The binder covers a patch of yeast 5-hydroxyisourate hydrolase made of strands and neighbouring loops, drawn from both ends of the target's chain. All structures and changes in binding described here are computed, not measured.

Target sequence: MVDPITCHILDTTLGKPASNVIVQLYHVSDTSETAKIQQFAISRTDNDGRIKNWTFDQNNADNEKYGIQGNQWVKLVPGVYKIKFLTGKYFINQNNNRTFFPYVEIIFQVDDPDEHYHIPLLLSNHSYTTYRGS

Starting minibinder, 74 residues: QSAAESVAEILQQLKGKDPELLAILQMALRLVEKFEGQGSTQRVKDVLDFMIDAAKEQGYRDVQRDLQEVYRRQ

The two are predicted to dock like this:
């Protein structure tokens, strides 16, 4: 079963999936300068550069508020989210220790909890691109 | 017909429908052109796989299916 937020990373320098990238998900309380940002999930991209399912912090008191029961994401809650890709560690592991982007963070809005939210990332040492589509 | 030529024809289906997706897939098409020209079949397949996901996630099933056929032929 696929979780309601997924991602897919392509390494555009090498033309291949960015595997074993650590990715973290956060709740963001609002869009102000004082927003509270709290991590609630983590995963690693698979051999195809995808995350379909997350690991949740069992000690997070807010899990049930955000639709997480045990290790299952049973409901997507509308709100502001942040996805953080640990791109610096990825490039070091590929024997390339130069990167302009030690990590990449994308903040996005979930309005319709019945939609699936897929966060693509085209990634190189010198640029990244994401999109939602029209 | 090459993979790059096939993809270019498929992306015509997005003209006038989704300019942001089209722009992203045109960037990916340039990677298909590059790696196909280098003889790197696996890299072409990896780029196509990313493009297939993009079309699927935006609900363009005809584009998704046509790209999957290009993928299978690699």
């Amino acid at each position: 079963m696929v979780d309601p937020i997924t991602c897919h990373i392509l390494d555009t320098t090498l033309g291949k999936p960015a595997s074993n990238v650590i990715v973290q998900l956060y709740h963001v309380s609002d869009t102000s300068e004082t927003a509270k940002i709290q991590q609630f999930a983590i995963s690693r991209t698979d051999n195809d550069g995808r995350i379909k399912n997350w690991t949740f912090d069992q000690n997070n008191a807010d899990n049930e508020k955000y639709g997480i029961q045990g290790n299952q994401w049973v409901k997507l809650v509308p709100g502001v989210y942040k996805i953080k890709f640990l791109t610096g560690k990825y490039f070091i592991n590929q024997n390339n220790n130069r990167t302009f982007f030690p990590y990449v963070e994308i903040i996005f809005q979930v309005d319709d909890p019945d939609e699936h939210y897929h966060i693509p990332l085209l990634l190189s040492n010198h640029s990244y691109t994401t999109y939602r589509g029209s | 017909q090459s993979a790059a030529e096939s993809v270019a024809e498929i992306l015509q289906q997005l003209k006038g429908k989704d300019p942001e997706l089209l722009a992203i897939l045109q960037m990916a098409l340039r990677l298909v052109e590059k790696f196909e020209g280098q003889g790197s079949t696996q890299r072409v397949k990896d780029v196509l796989d990313f493009m297939i996901d993009a079309a699927k996630e935006q609900g363009y099933r005809d584009v998704q299916r046509d790209l999957q056929e290009v993928y299978r032929r690699q």

Each step mutates the parent sequence, meaning the best design so far, and is judged against it. Mutations always belong to the binder.

## Step 1: D46Y

Q: What's the binding verdict on D46Y?

A: Favorable: stronger predicted binding, so it is kept. The starting design has no reliable modelled position on the target. With tyrosine on helix 3, Y46 lies against target G15, K16 and P17. A broad ring probably suits this glycine and proline surface better than a short, charged aspartate.

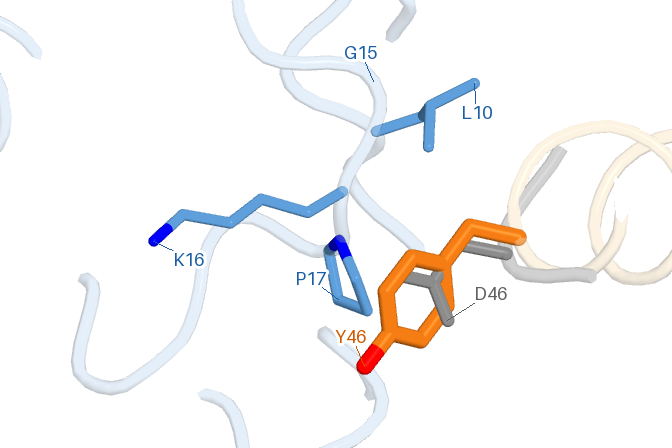
D46Y beside target L10, G15, K16 and P17, with the old side chain gray, the new one orange and target residues blue. Here and below, any dashes link polar atoms that lie close in one sampled model; some don't hold up in repeat predictions, and the text doesn't count them.

## Step 2: A28L+V47I

Q: Suppose A28L+V47I were present. Would the binder become a poorer one?

A: No, it is predicted to improve, and both mutations stay. On helix 2, L28 reaches target L122, where alanine had no lasting contact. On helix 3, I47 only grazes target L10, as valine did. The new leucine pairing is a plausible but untested cause, and the gain comes despite binder R43 now sitting near the similarly positive target K16.

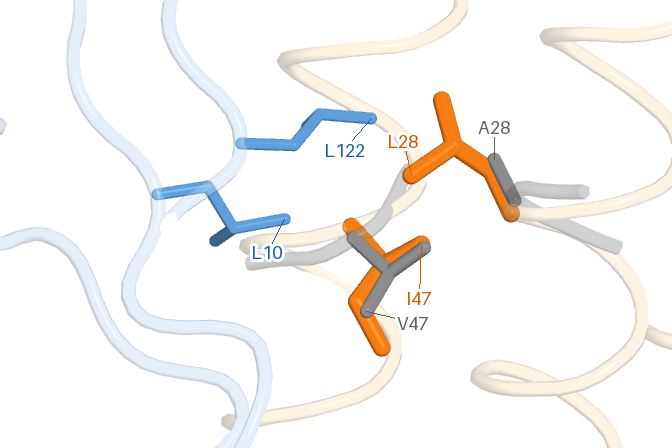
A28L+V47I with target L10 and L122.

## Step 3: F50V+D53P

Q: Is F50V+D53P a stronger or weaker binder than the parent sequence?

A: Far weaker in the prediction, so it is dropped. Both positions are on helix 3. F50 rests on target H8, I9, L10, P120, L122 and Y131, while D53 hydrogen-bonds to target H8 and forms a salt bridge with target R50. The variant has no dependable placement. Valine may be too small, and proline both removes the charge and tends to break helices.

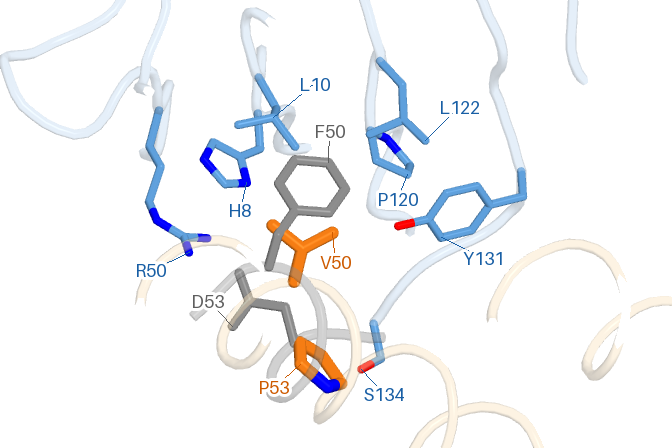
F50V+D53P with target H8, L10, R50, P120, L122, Y131 and S134.

## Step 4: R43Q+Q58N

Q: Give me a call on R43Q+Q58N: keep, cut, or indifferent?

A: Keep; predicted binding improves. Both sit on helix 3. Q43 retains arginine's contact with target G15, giving up a hydrogen bond to the target L14 backbone but also removing the positive charge near target K16. At position 58, a backbone hydrogen bond shifts from target R132 to G133. Less repulsion may help, though neither mutation is tested alone.

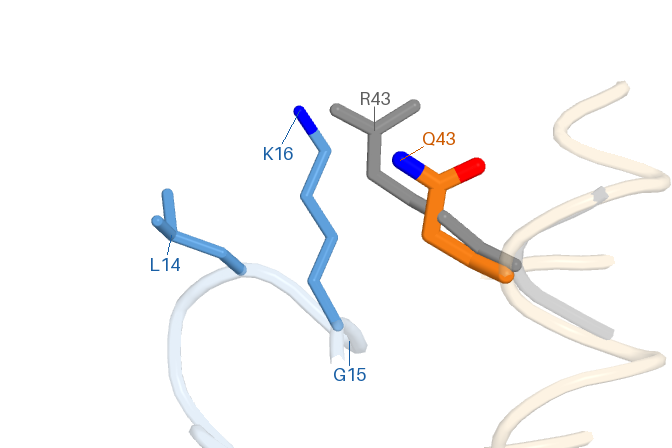
R43Q with target L14, G15 and K16.

## Step 5: E20M+L21Y

Q: How does the verdict fall on E20M+L21Y?

A: Indifferent: no real predicted change, so the parent sequence stands. On helix 2, M20 loses glutamate's contact with target S134. Y21 leans on target Y131, whereas leucine only brushed target G133, and binder N58 settles against G133. The gains and the loss may cancel.

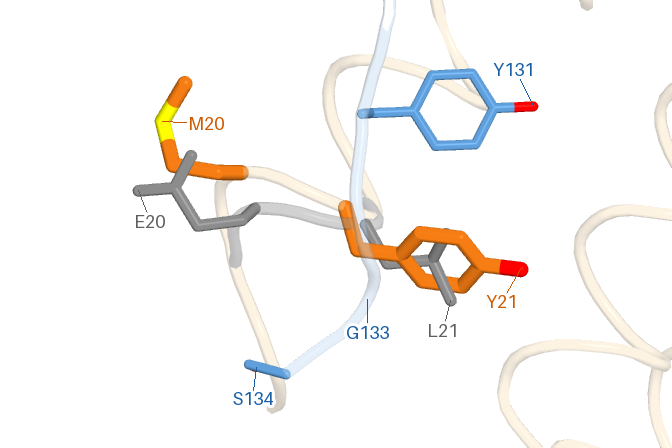
E20M+L21Y with target Y131, G133 and S134.

## Step 6: E20V+M27R

Q: Suppose E20V+M27R were present. Would binding suffer?

A: No, it is expected to strengthen, and both carry forward. On helix 2, V20 preserves the contact with target S134. M27 only skimmed target L122, but R27 hydrogen-bonds to target T129, and binder D53 now also presses against target H8. Arginine's long reach and polar tip may suit the threonine hydroxyl, although valine could share the credit.

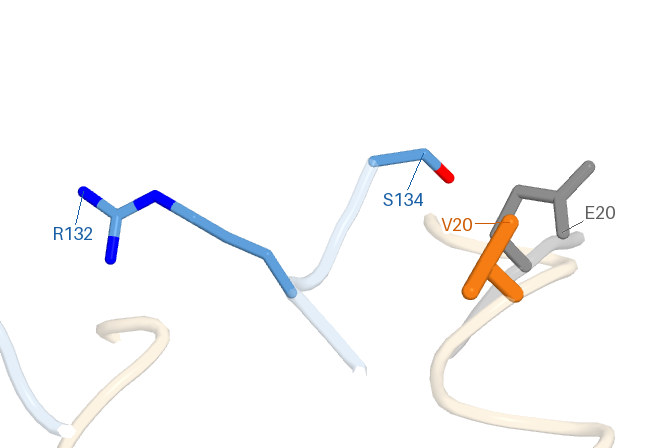
E20V with target R132 and S134.

## Step 7: R27Q+F35K

Q: Does R27Q+F35K bind more strongly or more weakly than the parent sequence?

A: More weakly, by prediction, and it is discarded. On helix 2, the shorter Q27 loses the bond to target T129. F35 lay against target L14 and G15, while K35 merely brushes them and T13. Smaller contacts come and go elsewhere. Losing either the hydrogen bond or the ring's flat face could explain the decline.

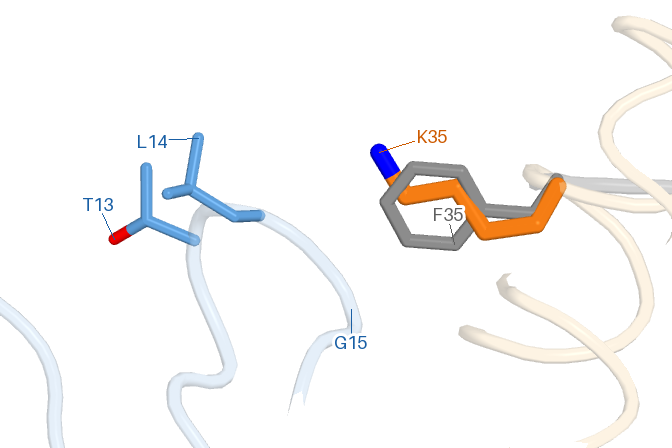
F35K with target T13, L14 and G15.

## Step 8: L28Q+E57D

Q: Keep, cut, or indifferent on L28Q+E57D?

A: Cut; predicted binding worsens greatly. Q28 on helix 2 still meets target L122 and adds a hydrogen bond to target Y131. D57 on helix 3 keeps glutamate's contact with target H118. However, binder loop residue D18 loses its hold on target G133 and S134. Burying a polar amide against leucine may be costly, but the local contacts do not explain so large a drop.

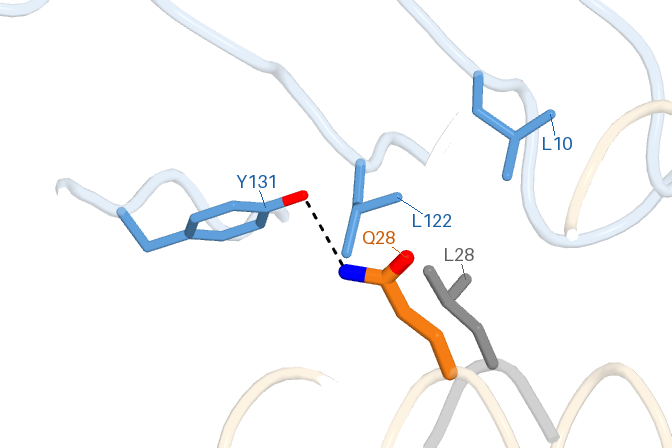
L28Q with target L10, L122 and Y131.

## Step 9: F35W+A54L

Q: What's the binding verdict on F35W+A54L?

A: Favorable: binding is computed to strengthen, and both join the parent sequence. W35 on helix 2 covers target L14 and G15, as phenylalanine did, with a larger ring. On helix 3, A54 touched target Y131, whereas L54 meets target P120. Binder D18 trades target G133 and S134 for a hydrogen bond to Y131, which binder V20 and L21 now also contact. Fuller nonpolar packing is a likely reason, from either mutation or both.

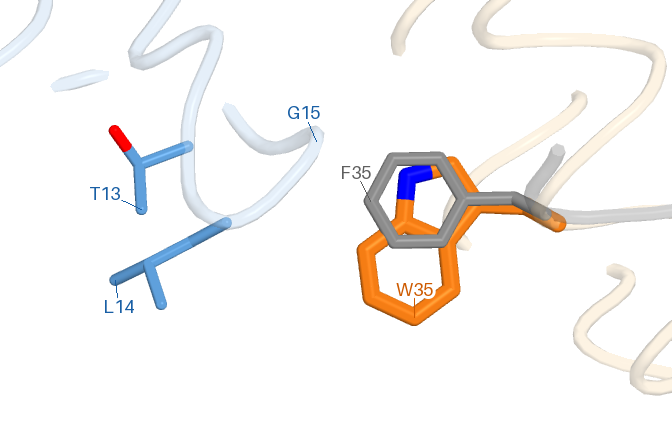
F35W with target T13, L14 and G15.

## Step 10: I10A+R30A

Q: Suppose I10A+R30A were present. Would this make a poorer binder?

A: No, it is predicted to be about as good, and the parent sequence is retained. Neither position 10 on helix 1 nor position 30 on helix 2 has a consistent target contact before or after, which probably explains why trimming them matters little.

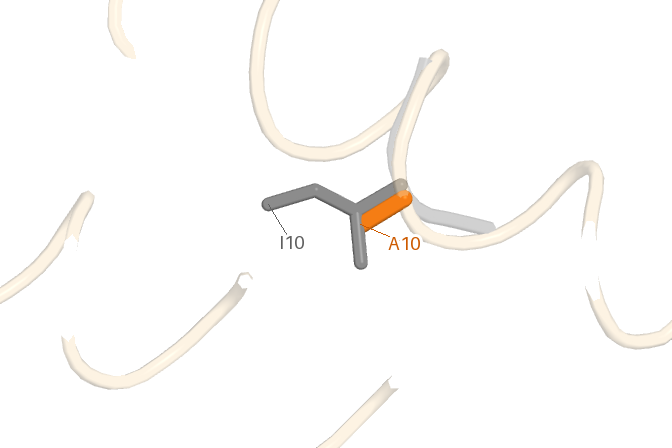
I10A, with no target residue close enough to be drawn.

## Step 11: Y46K+E57K

Q: Is Y46K+E57K stronger or weaker than the parent sequence?

A: Weaker in the model, so it is set aside. On helix 3, K46 keeps target P17 and forms a salt bridge with target D48, but loses tyrosine's contact with target K16. K57 touches target H116 as well as H118. Binder W35 slides from target L14 toward K16, and binder F50 loses target P120. The salt bridge apparently cannot offset the disturbed packing.

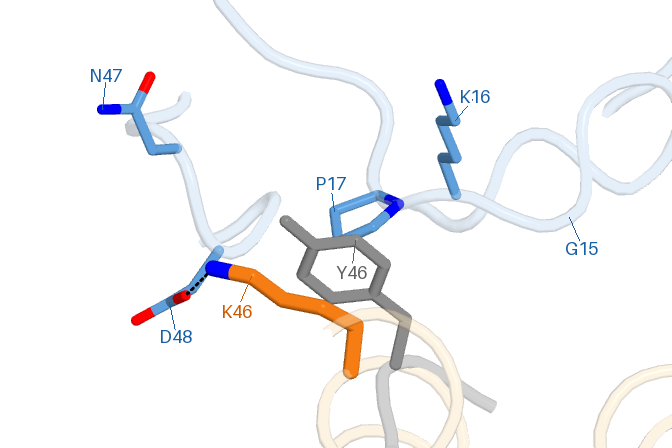
Y46K with target G15, K16, P17, N47 and D48.

## Step 12: R27Y+F50Y

Q: What's your call on R27Y+F50Y: keep, cut, or indifferent?

A: Cut; expected binding worsens. Y27 on helix 2 exchanges the bond to target T129 for contact with target T12 and L122, while binder I24 loses L122. Y50 on helix 3 hydrogen-bonds to the backbone of target H8 and L121, but no longer packs against target P120 or L121. Its hydroxyl may fit this largely nonpolar site poorly, or losing R27 may be responsible.

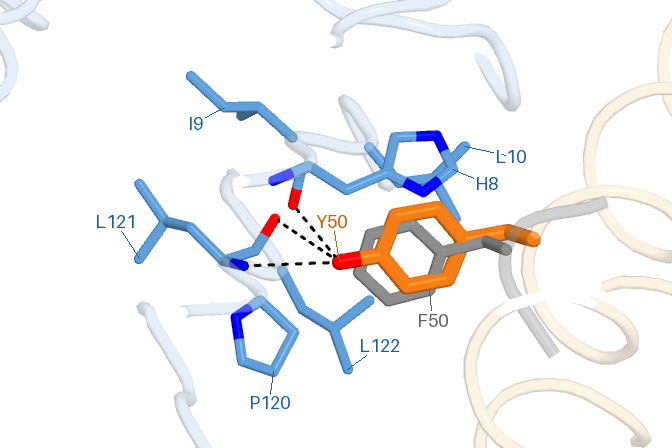
F50Y with target H8, I9, L10, P120, L121 and L122.

## Step 13: Y46M+I47L

Q: And the verdict on Y46M+I47L?

A: Unfavorable: much weaker predicted binding, so neither stays. On helix 3, M46 holds target P17 but lets go of K16. L47 keeps isoleucine's contact with target G15 and adds L10. Meanwhile binder W35 and Q43 lose target G15, and binder F50 loses target P120. As with lysine, removing the ring at 46 may unsettle its neighbours, though L47 could contribute.

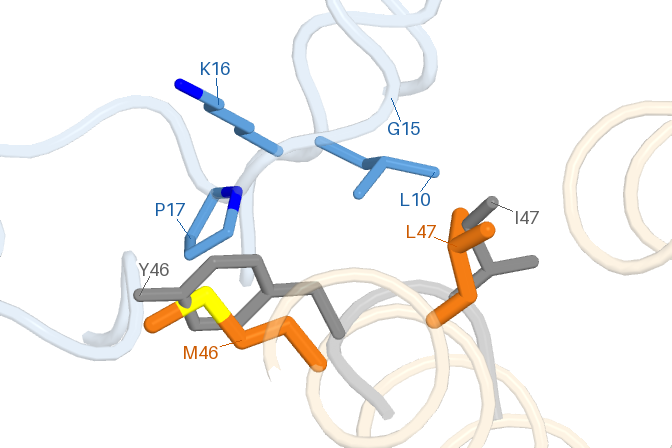
Y46M+I47L with target L10, G15, K16 and P17.

## Step 14: D18L+F50V

Q: Suppose D18L+F50V were present. Would the binder be poorer?

A: Yes, far poorer by prediction, and the pair is rejected. Leucine cannot make the side-chain hydrogen bond from loop residue D18 to target Y131, and valine removes the helix 3 ring spanning target H8 to L10 and P120 to L122. No trustworthy placement remains. Both variants containing F50V end this way, which implicates it without isolating it.

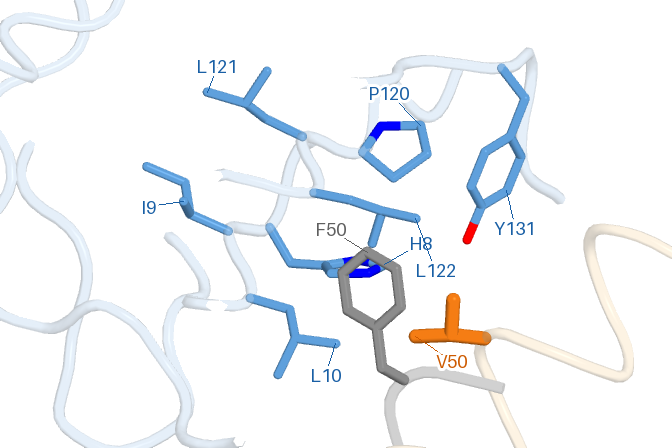
F50V with target H8, I9, L10, P120, L121, L122 and Y131.

## Step 15: Q43L

Q: Is Q43L a stronger or weaker binder than the parent sequence?

A: Much weaker, as computed, so glutamine stays. On helix 3, Q43 rests on target G15, whereas L43 moves to target K16. Binder L31 shifts from target T12 to G15, and binder W35 leaves target L14 for K16. This single mutation suggests that a polar side chain better suits the backbone around target G15.

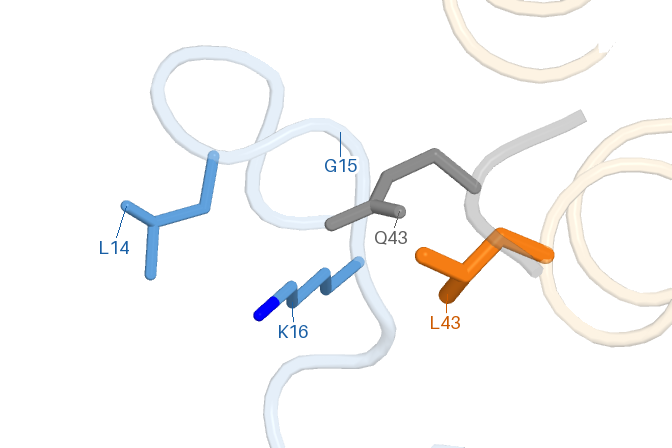
Q43L with target L14, G15 and K16.

## Step 16: L28M

Q: Give me a call on L28M: keep, cut, or indifferent?

A: Indifferent; predicted binding is flat, and leucine remains. M28 on helix 2 contacts target L122 just as L28 does, although binder I24 loses L122 and binder I47 loses target G15. Either sizeable nonpolar side chain seems adequate here.

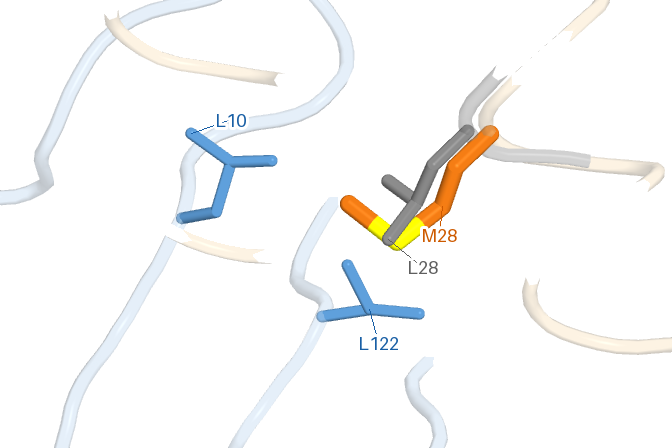
L28M with target L10 and L122.

## The resulting design

The best design is the step 9 variant, carrying E20V+M27R+A28L+F35W+R43Q+D46Y+V47I+A54L+Q58N. It has a confidently modelled interface and is predicted to bind far better than the start.

Final sequence: QSAAESVAEILQQLKGKDPVLLAILQRLLRLVEKWEGQGSTQQVKYILDFMIDLAKENGYRDVQRDLQEVYRRQ

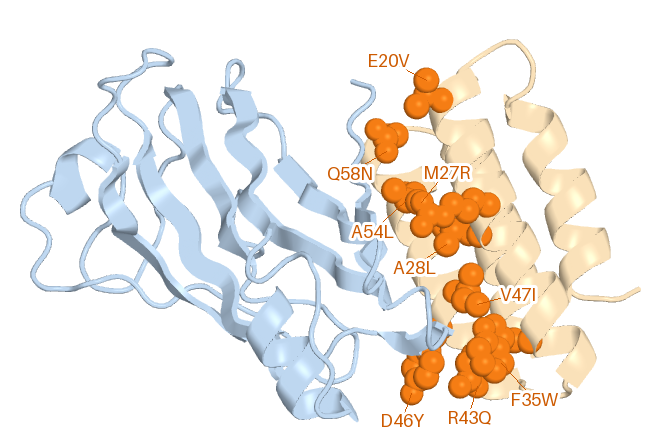
The final complex, with the target pale blue, the binder pale orange and side chains that differ from the start as orange spheres.

## What this target wants

The predictions favor a nonpolar centre: binder F50 across target H8 to L10 and P120 to L122, L54 on target P120, and I24 with leucine or methionine at 28 on target L122. Along target L14 to P17, they favor rings at binder 35 and 46, with I47 and a neutral, polar Q43 beside target G15.

Polar contacts complete the modelled interface. Binder R27 bonds to target T129, D49 and D53 pair with target R50, D18 bonds to target Y131, and N58 bonds to the target G133 backbone. Binder E57 rests on target H118.

The predictions argue most directly against leucine at binder 43. With less certainty, because the mutations come in pairs, they disfavor valine or tyrosine at 50, losing the rings at 35 or 46, replacing R27 or E57, glutamine at 28 and proline at 53. An added hydrogen bond or salt bridge does not by itself improve predicted binding, particularly when the surrounding packing is lost.